Side-chain replacements in a nanobody against a P-II family nitrogen regulator

The target, a P-II family nitrogen regulator from an Acholeplasmataceae bacterium: MKAVVIVLNDLNYLDEVLEAFVRLGVEGATILDSYGMGKALRDSKSLNYLMKGSIERSIPKETESSKTIFSIVPDNEKADFLIKTIESILYRSESKLVGFLFSLPVSSINPIIKK

The starting nanobody (VHH): QVQLQESGGGLVQPGGSLRLSCAASGSISSILIMGWYRQVPGKERELVATILNSGSTYFADSARGRFTISRGNAKNTVYLQMNNLKPEDTAVYYCWSWSYGEKGRETWGQGTQVTVSS

The site was largely helical. One part presented the target's E16, E19 and R23; another ran from loop residue D75 through E77, K78, F81, K84, T85 and I89 to R92. Residues are numbered sequentially along each chain, without an antibody numbering scheme. All structures and effects on binding were computed by a predictive model, and none was measured. Each variant was built on and compared with the working design, initially the starting nanobody.

1. The replacement L52→K changed a CDR2 leucine that rested against the target's F81, K84 and T85. Predicted affinity fell sharply, and the leucine stayed. The model could not place this variant on the target with confidence. A positive charge probably suited neither the nonpolar ring of F81 nor the like charge of K84.

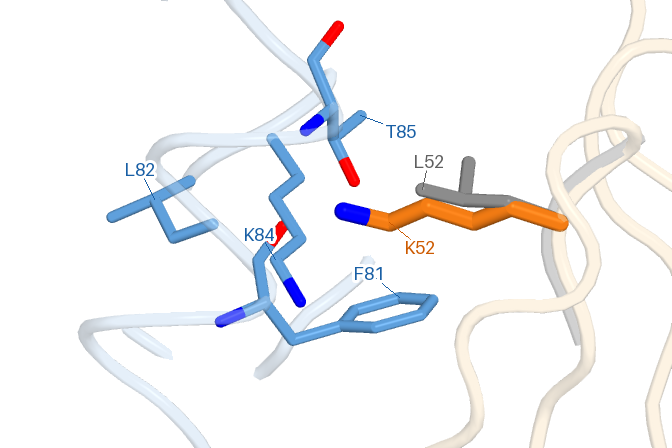
L52→K laid onto the earlier design's pose, with the old side chain gray, the new one orange and target residues F81, L82, K84 and T85 blue. Dashes in these pictures mark polar contacts in a single prediction; the discussion ignores those that don't recur across predictions.

2. In CDR3, Y100→I replaced a tyrosine lying against the target's R92. Predicted affinity rose, and this variant became the working design. The isoleucine kept the R92 contact and also reached the target's I89, suggesting that a compact aliphatic group fitted this surface better than an aromatic ring.

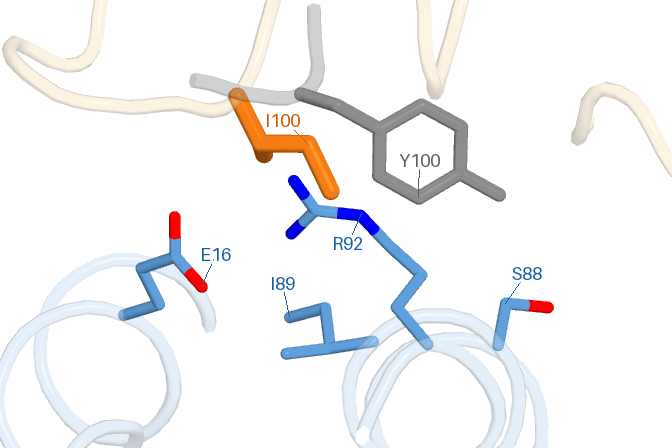
Y100→I with target residues E16, S88, I89 and R92.

3. L52→F put an aromatic ring in place of the leucine that met the target's F81, K84 and T85. The result was a large fall in predicted affinity, so leucine was retained. Again no reliable binding arrangement emerged. Phenylalanine is nonpolar, so its bulk or rigid shape was the likelier problem.

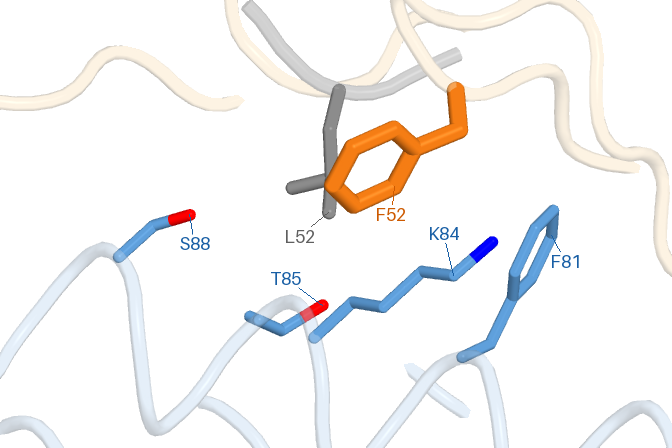
L52→F with target residues F81, K84, T85 and S88.

4. Y58→I changed a CDR2 tyrosine that hydrogen-bonded to the target's D75 and lay along E77, K78 and F81. Predicted affinity dropped steeply, and the variant was discarded. Isoleucine touched the same stretch but could not bond to D75, and the binder's T50 lost F81. Both the polar group and the broad ring may have mattered.

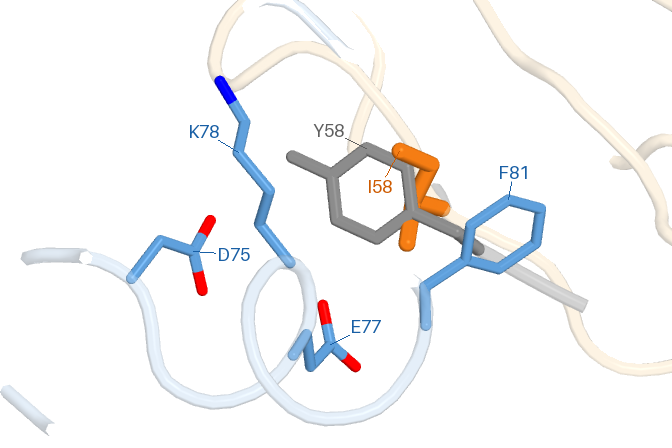
Y58→I with target residues D75, E77, K78 and F81.

5. I33→L and W98→D were made together. In CDR1, I33 touched the target's F81; in CDR3, W98 hydrogen-bonded to E19 and also covered A20, R23 and I89. Predicted affinity rose, and both were carried forward. L33 kept F81, while D98 formed a salt bridge with R23 despite lying near the like-charged E19. The binder's I100 gained E19 and A20, and its S99 made a backbone hydrogen bond with R92. Removing the tryptophan may have let the loop settle differently, though neither replacement was tested alone.

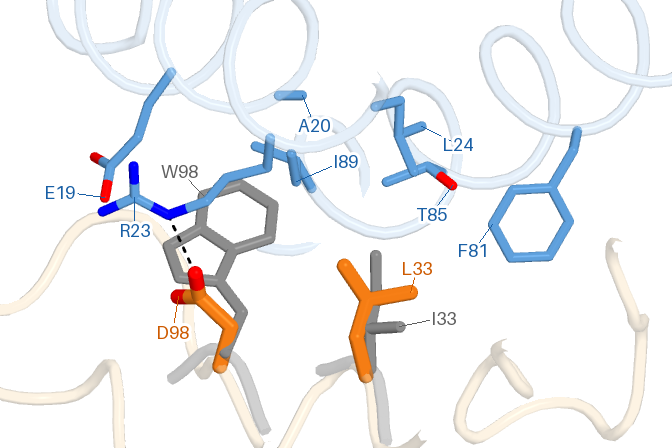
W98→D and I33→L with target residues E19, A20, R23, F81, T85 and I89.

6. L52→V and N53→D altered adjacent CDR2 residues: the leucine against the target's F81, K84 and T85, and an asparagine that grazed S88. The pair raised predicted affinity and entered the working design. V52 touched only F81, and D53 hydrogen-bonded to S88. The binder's L32 gained S88, L33 gained T85, and S56 shifted from F81 to K84. The smaller valine, the new bond or both may have seated the loops better.

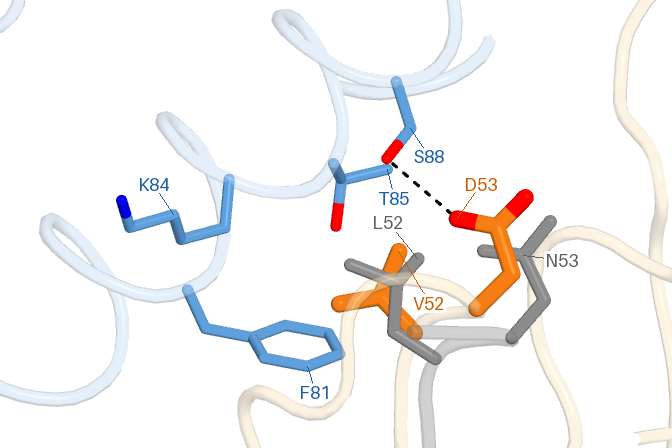
L52→V and N53→D with target residues F81, K84, T85 and S88.

7. V52→I was paired with I100→T. The valine contacted the target's F81, while I100 by now spanned E16, E19, A20, R23 and I89 and made a backbone hydrogen bond with R92. Predicted affinity fell a long way, and neither was kept. I52 added K84, but T100 touched only R92. Losing the isoleucine's broad nonpolar contact was a plausible cause, although extra bulk at 52 could have contributed.

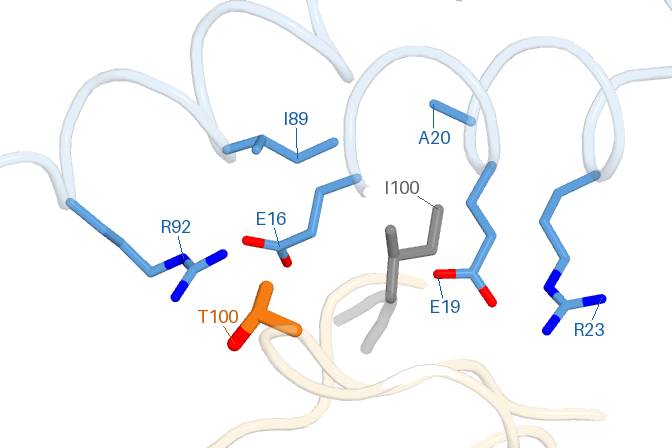
I100→T with target residues E16, E19, A20, R23, I89 and R92.

8. I51→F and Y58→W changed a CDR2 residue that only brushed the target's F81, and the tyrosine that met D75, E77, K78 and F81. Predicted affinity was essentially unchanged, so the working design stood. F51 remained peripheral, and W58 reproduced the tyrosine's contacts, including the D75 hydrogen bond. Alongside variant 4, this suggested that position 58 suited an aromatic hydrogen-bond donor.

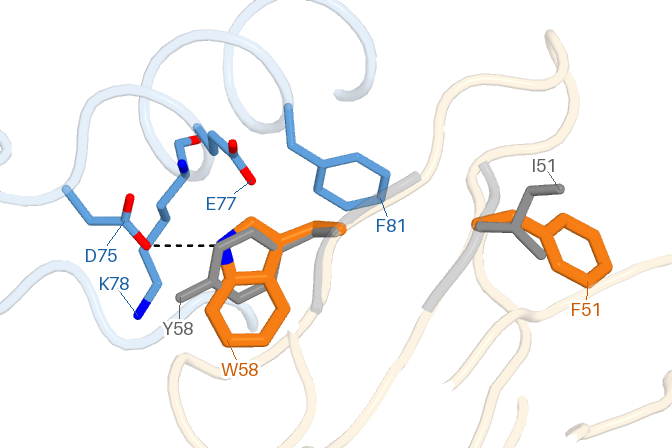
Y58→W and I51→F with target residues D75, E77, K78 and F81.

9. L32→Q and S54→R replaced a CDR1 leucine resting on the target's S88 and I89, and a CDR2 serine at the fringe of K84 and S88. A steep fall in predicted affinity ruled out the pair. Q32 hydrogen-bonded to S88 and still met I89, and R54 reached S88 and Y91, but the binder's S99 lost its bond to R92. A polar amide beside I89, or added positive charge near the target's K84 and R92, may have outweighed the new contacts.

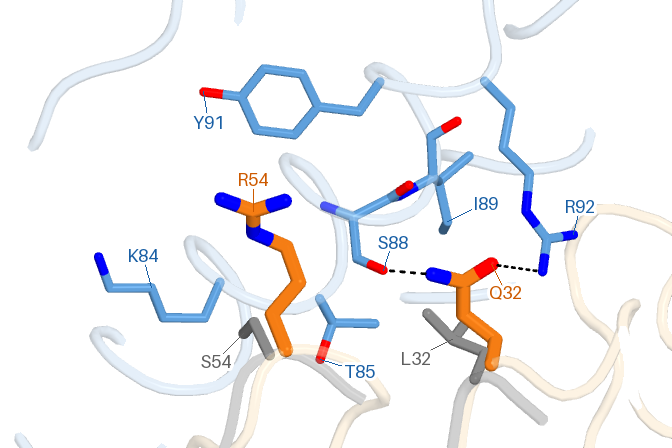
L32→Q and S54→R with target residues K84, S88, I89, Y91 and R92.

10. L32→I and L33→V altered the CDR1 leucines, the first touching the target's S88 and I89, the second F81 and T85. Predicted affinity fell heavily, and both leucines stayed. I32 added R92, but V33 hardly reached its former partners. CDR1 gained backbone hydrogen bonds with R92, while the binder's S99 lost that bond and Y58 lost its bond to D75. The changed side-chain shapes may have shifted the whole binder.

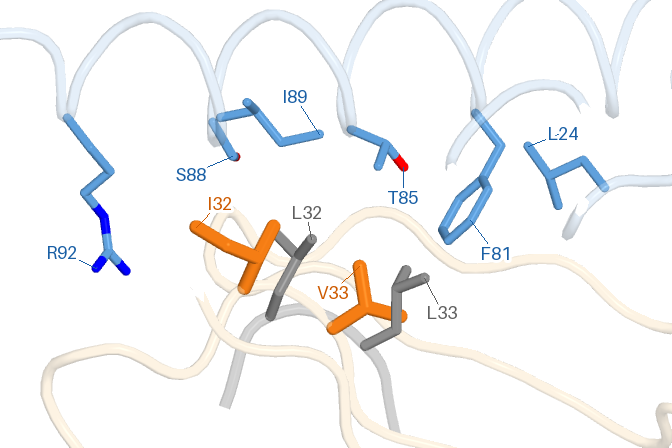
L32→I and L33→V with target residues F81, T85, S88, I89 and R92.

11. S56→W and S99→G replaced a CDR2 serine touching the target's K84 and the CDR3 serine whose backbone bonded to R92. Predicted affinity held about level, and the pair was not adopted. W56 contacted F81 as well as K84. G99 kept the R92 bond, as a main-chain interaction needs no particular side chain.

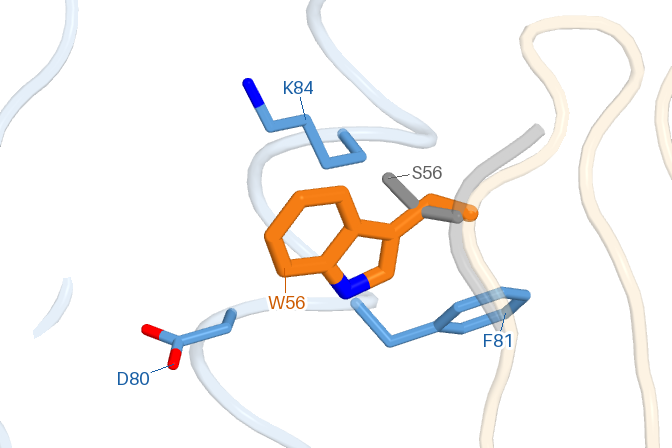
S56→W with target residues D80, F81 and K84.

12. S56→W was then made alone, at the serine beside the target's K84. Again predicted affinity hardly moved, and the serine remained. The tryptophan spread over D80, F81 and K84, while the binder's L32 lost S88. There was apparently room for a large ring here, but no net benefit from it.

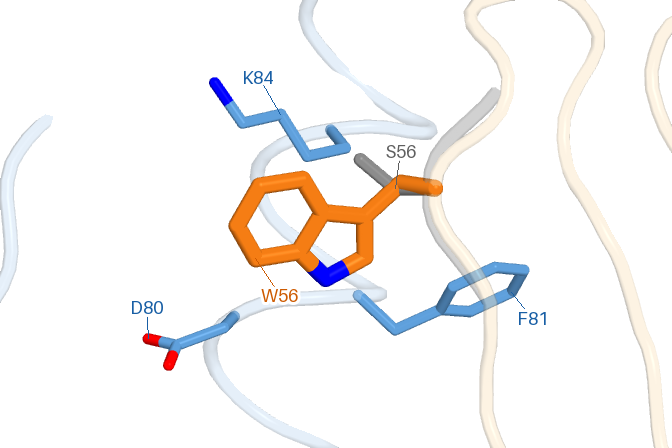
S56→W with target residues D80, F81 and K84.

13. S56→K placed a positive charge where the serine met the target's K84. Predicted affinity fell markedly, and the lysine was rejected. It touched D80, F81 and K84, just as tryptophan had, and the binder's D98 lost its close packing with R23. Since bulk was tolerated, charge next to K84 was the likelier cause, with no salt bridge to D80 to offset it.

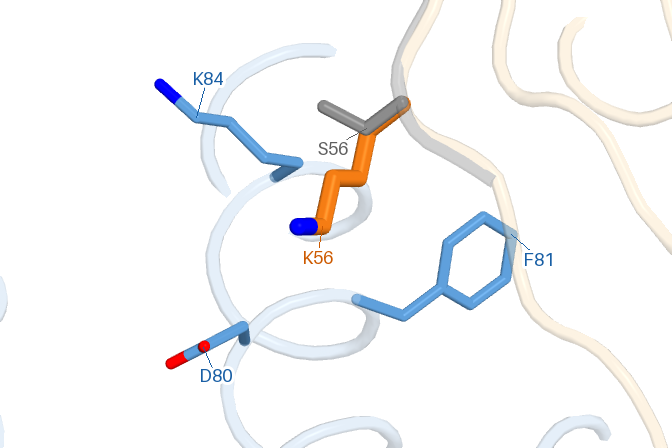
S56→K with target residues D80, F81 and K84.

14. D53→F exchanged the aspartate that hydrogen-bonded to the target's S88 for a nonpolar ring. Predicted affinity fell, so the aspartate was kept. The phenylalanine found no lasting partner on the target. This suggested that D53 contributed in its own right, through its hydrogen bond or its negative charge.

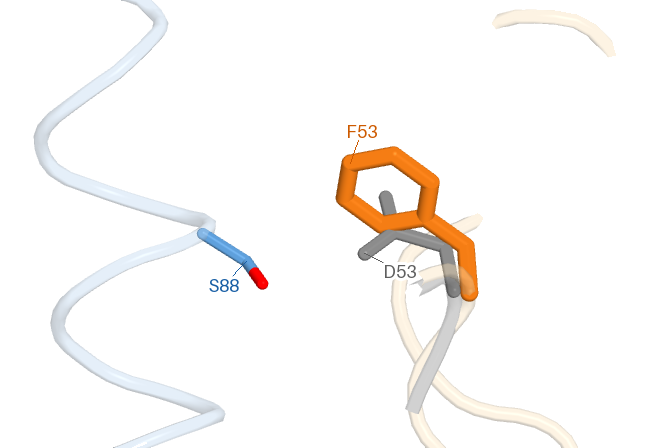
D53→F with target residue S88.

15. I100→W enlarged the residue that spanned the target's E16, E19, A20, R23 and I89. Predicted affinity declined, leaving isoleucine in place. The tryptophan touched only R92, as tyrosine and threonine had, and the binder's S99 lost its backbone bond. The rings were probably too large for the space isoleucine occupied, and threonine too small or polar.

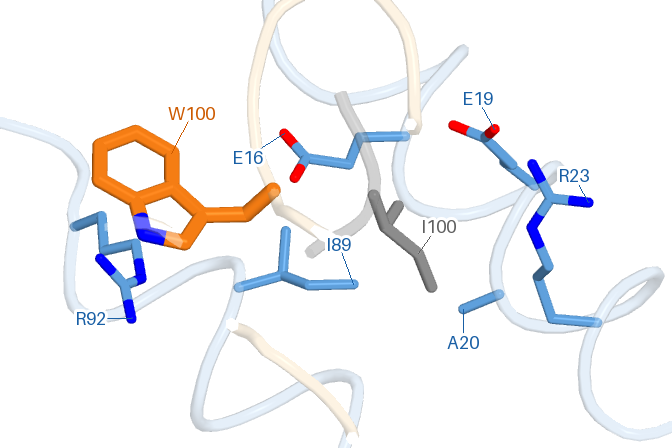
I100→W with target residues E16, E19, A20, R23, I89 and R92.

16. T50→F and T57→Y introduced rings into CDR2, where T50 contacted the target's F81 and T57 only skimmed it. Predicted affinity was much lower, and both threonines were retained. F50 reached L24 as well as F81, while Y57 stayed marginal. CDR1 and the binder's D53 engaged R92, but S99 lost R92 and I100 lost E19. Bulk at 50 may have displaced CDR3, though the pair was not separated.

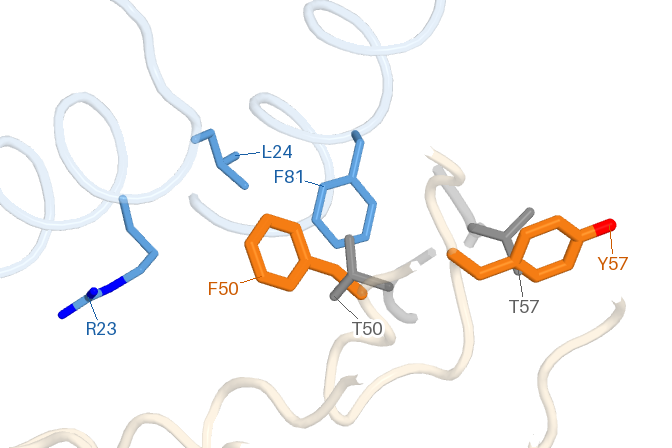
T50→F and T57→Y with target residues R23, L24 and F81.

17. L32→M and G101→P changed the leucine on the target's S88 and I89 and a CDR3 glycine that lightly touched E16 and E19. Predicted affinity fell sharply, and the working design was unchanged. M32 kept only I89, P101 made no persistent contact, and the binder's I100 lost E19 and A20. Proline may have restricted the loop's backbone, but methionine could share responsibility.

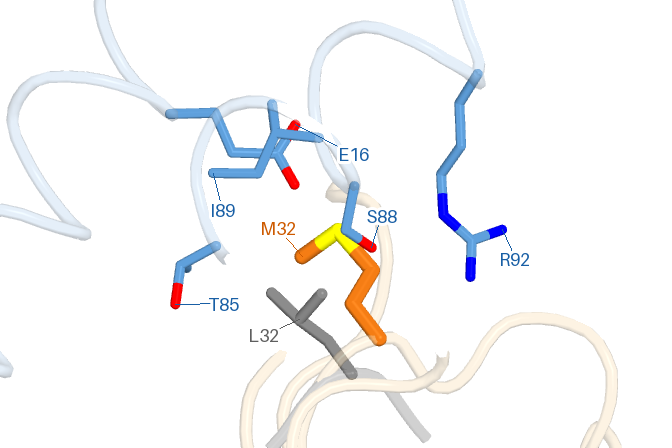
L32→M with target residues E16, T85, S88, I89 and R92.

18. L32→F was a lone replacement of the leucine against the target's S88 and I89. It caused a large fall in predicted affinity and was not kept. The ring held both contacts and added T85, while the binder's I100 lost A20. These small changes did not readily explain so large a fall; a poorer fit in shape was one possibility.

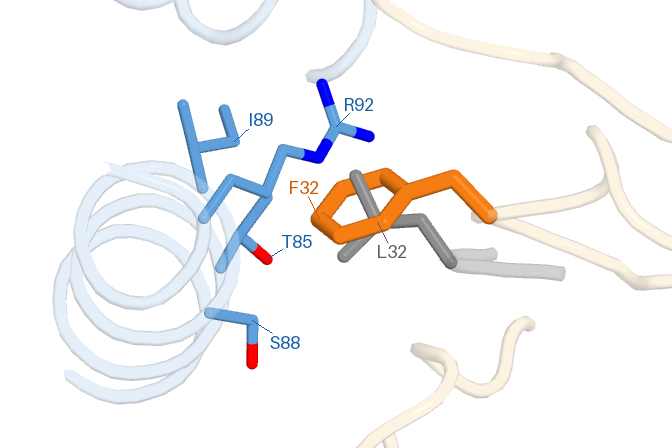
L32→F with target residues T85, S88, I89 and R92.

The best design overall was variant 6, carrying I33→L, L52→V, N53→D, W98→D and Y100→I. Its predicted affinity was far above that of the starting nanobody, and its interface was modelled with confidence.

Its sequence: QVQLQESGGGLVQPGGSLRLSCAASGSISSILLMGWYRQVPGKERELVATIVDSGSTYFADSARGRFTISRGNAKNTVYLQMNNLKPEDTAVYYCWSDSIGEKGRETWGQGTQVTVSS

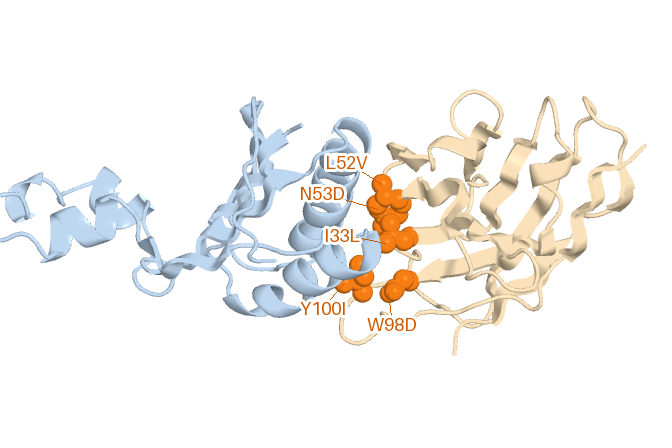
The final complex, with the target pale blue, the binder pale orange and the side chains that differ from the start as orange spheres.

For this target, the predictions favored modestly sized side chains along the helix bearing F81, T85 and I89: leucines at binder positions 32 and 33, threonine at 50 and valine at 52. In CDR3 they favored isoleucine at 100, spanning the target's A20, I89 and their neighbors. Polar partners completed the site: an aromatic donor at 58 for the target's D75, aspartate at 53 for S88, aspartate at 98 for R23, and the backbone at 99 and 100 for R92. The binder's framework R64, never varied, formed salt bridges with D75 and E77. The preferences at 33, 50 and 98, and for valine at 52, rested on paired replacements and were less certain.

The predictions disfavored lysine at 52 or 56, near the target's K84, and aromatic rings at 32, 52, 53 or 100, whereas a ring at 56 was merely tolerated. Added contacts often brought no rise in predicted affinity; shape and charge that preserved the rest of the interface appeared to matter more.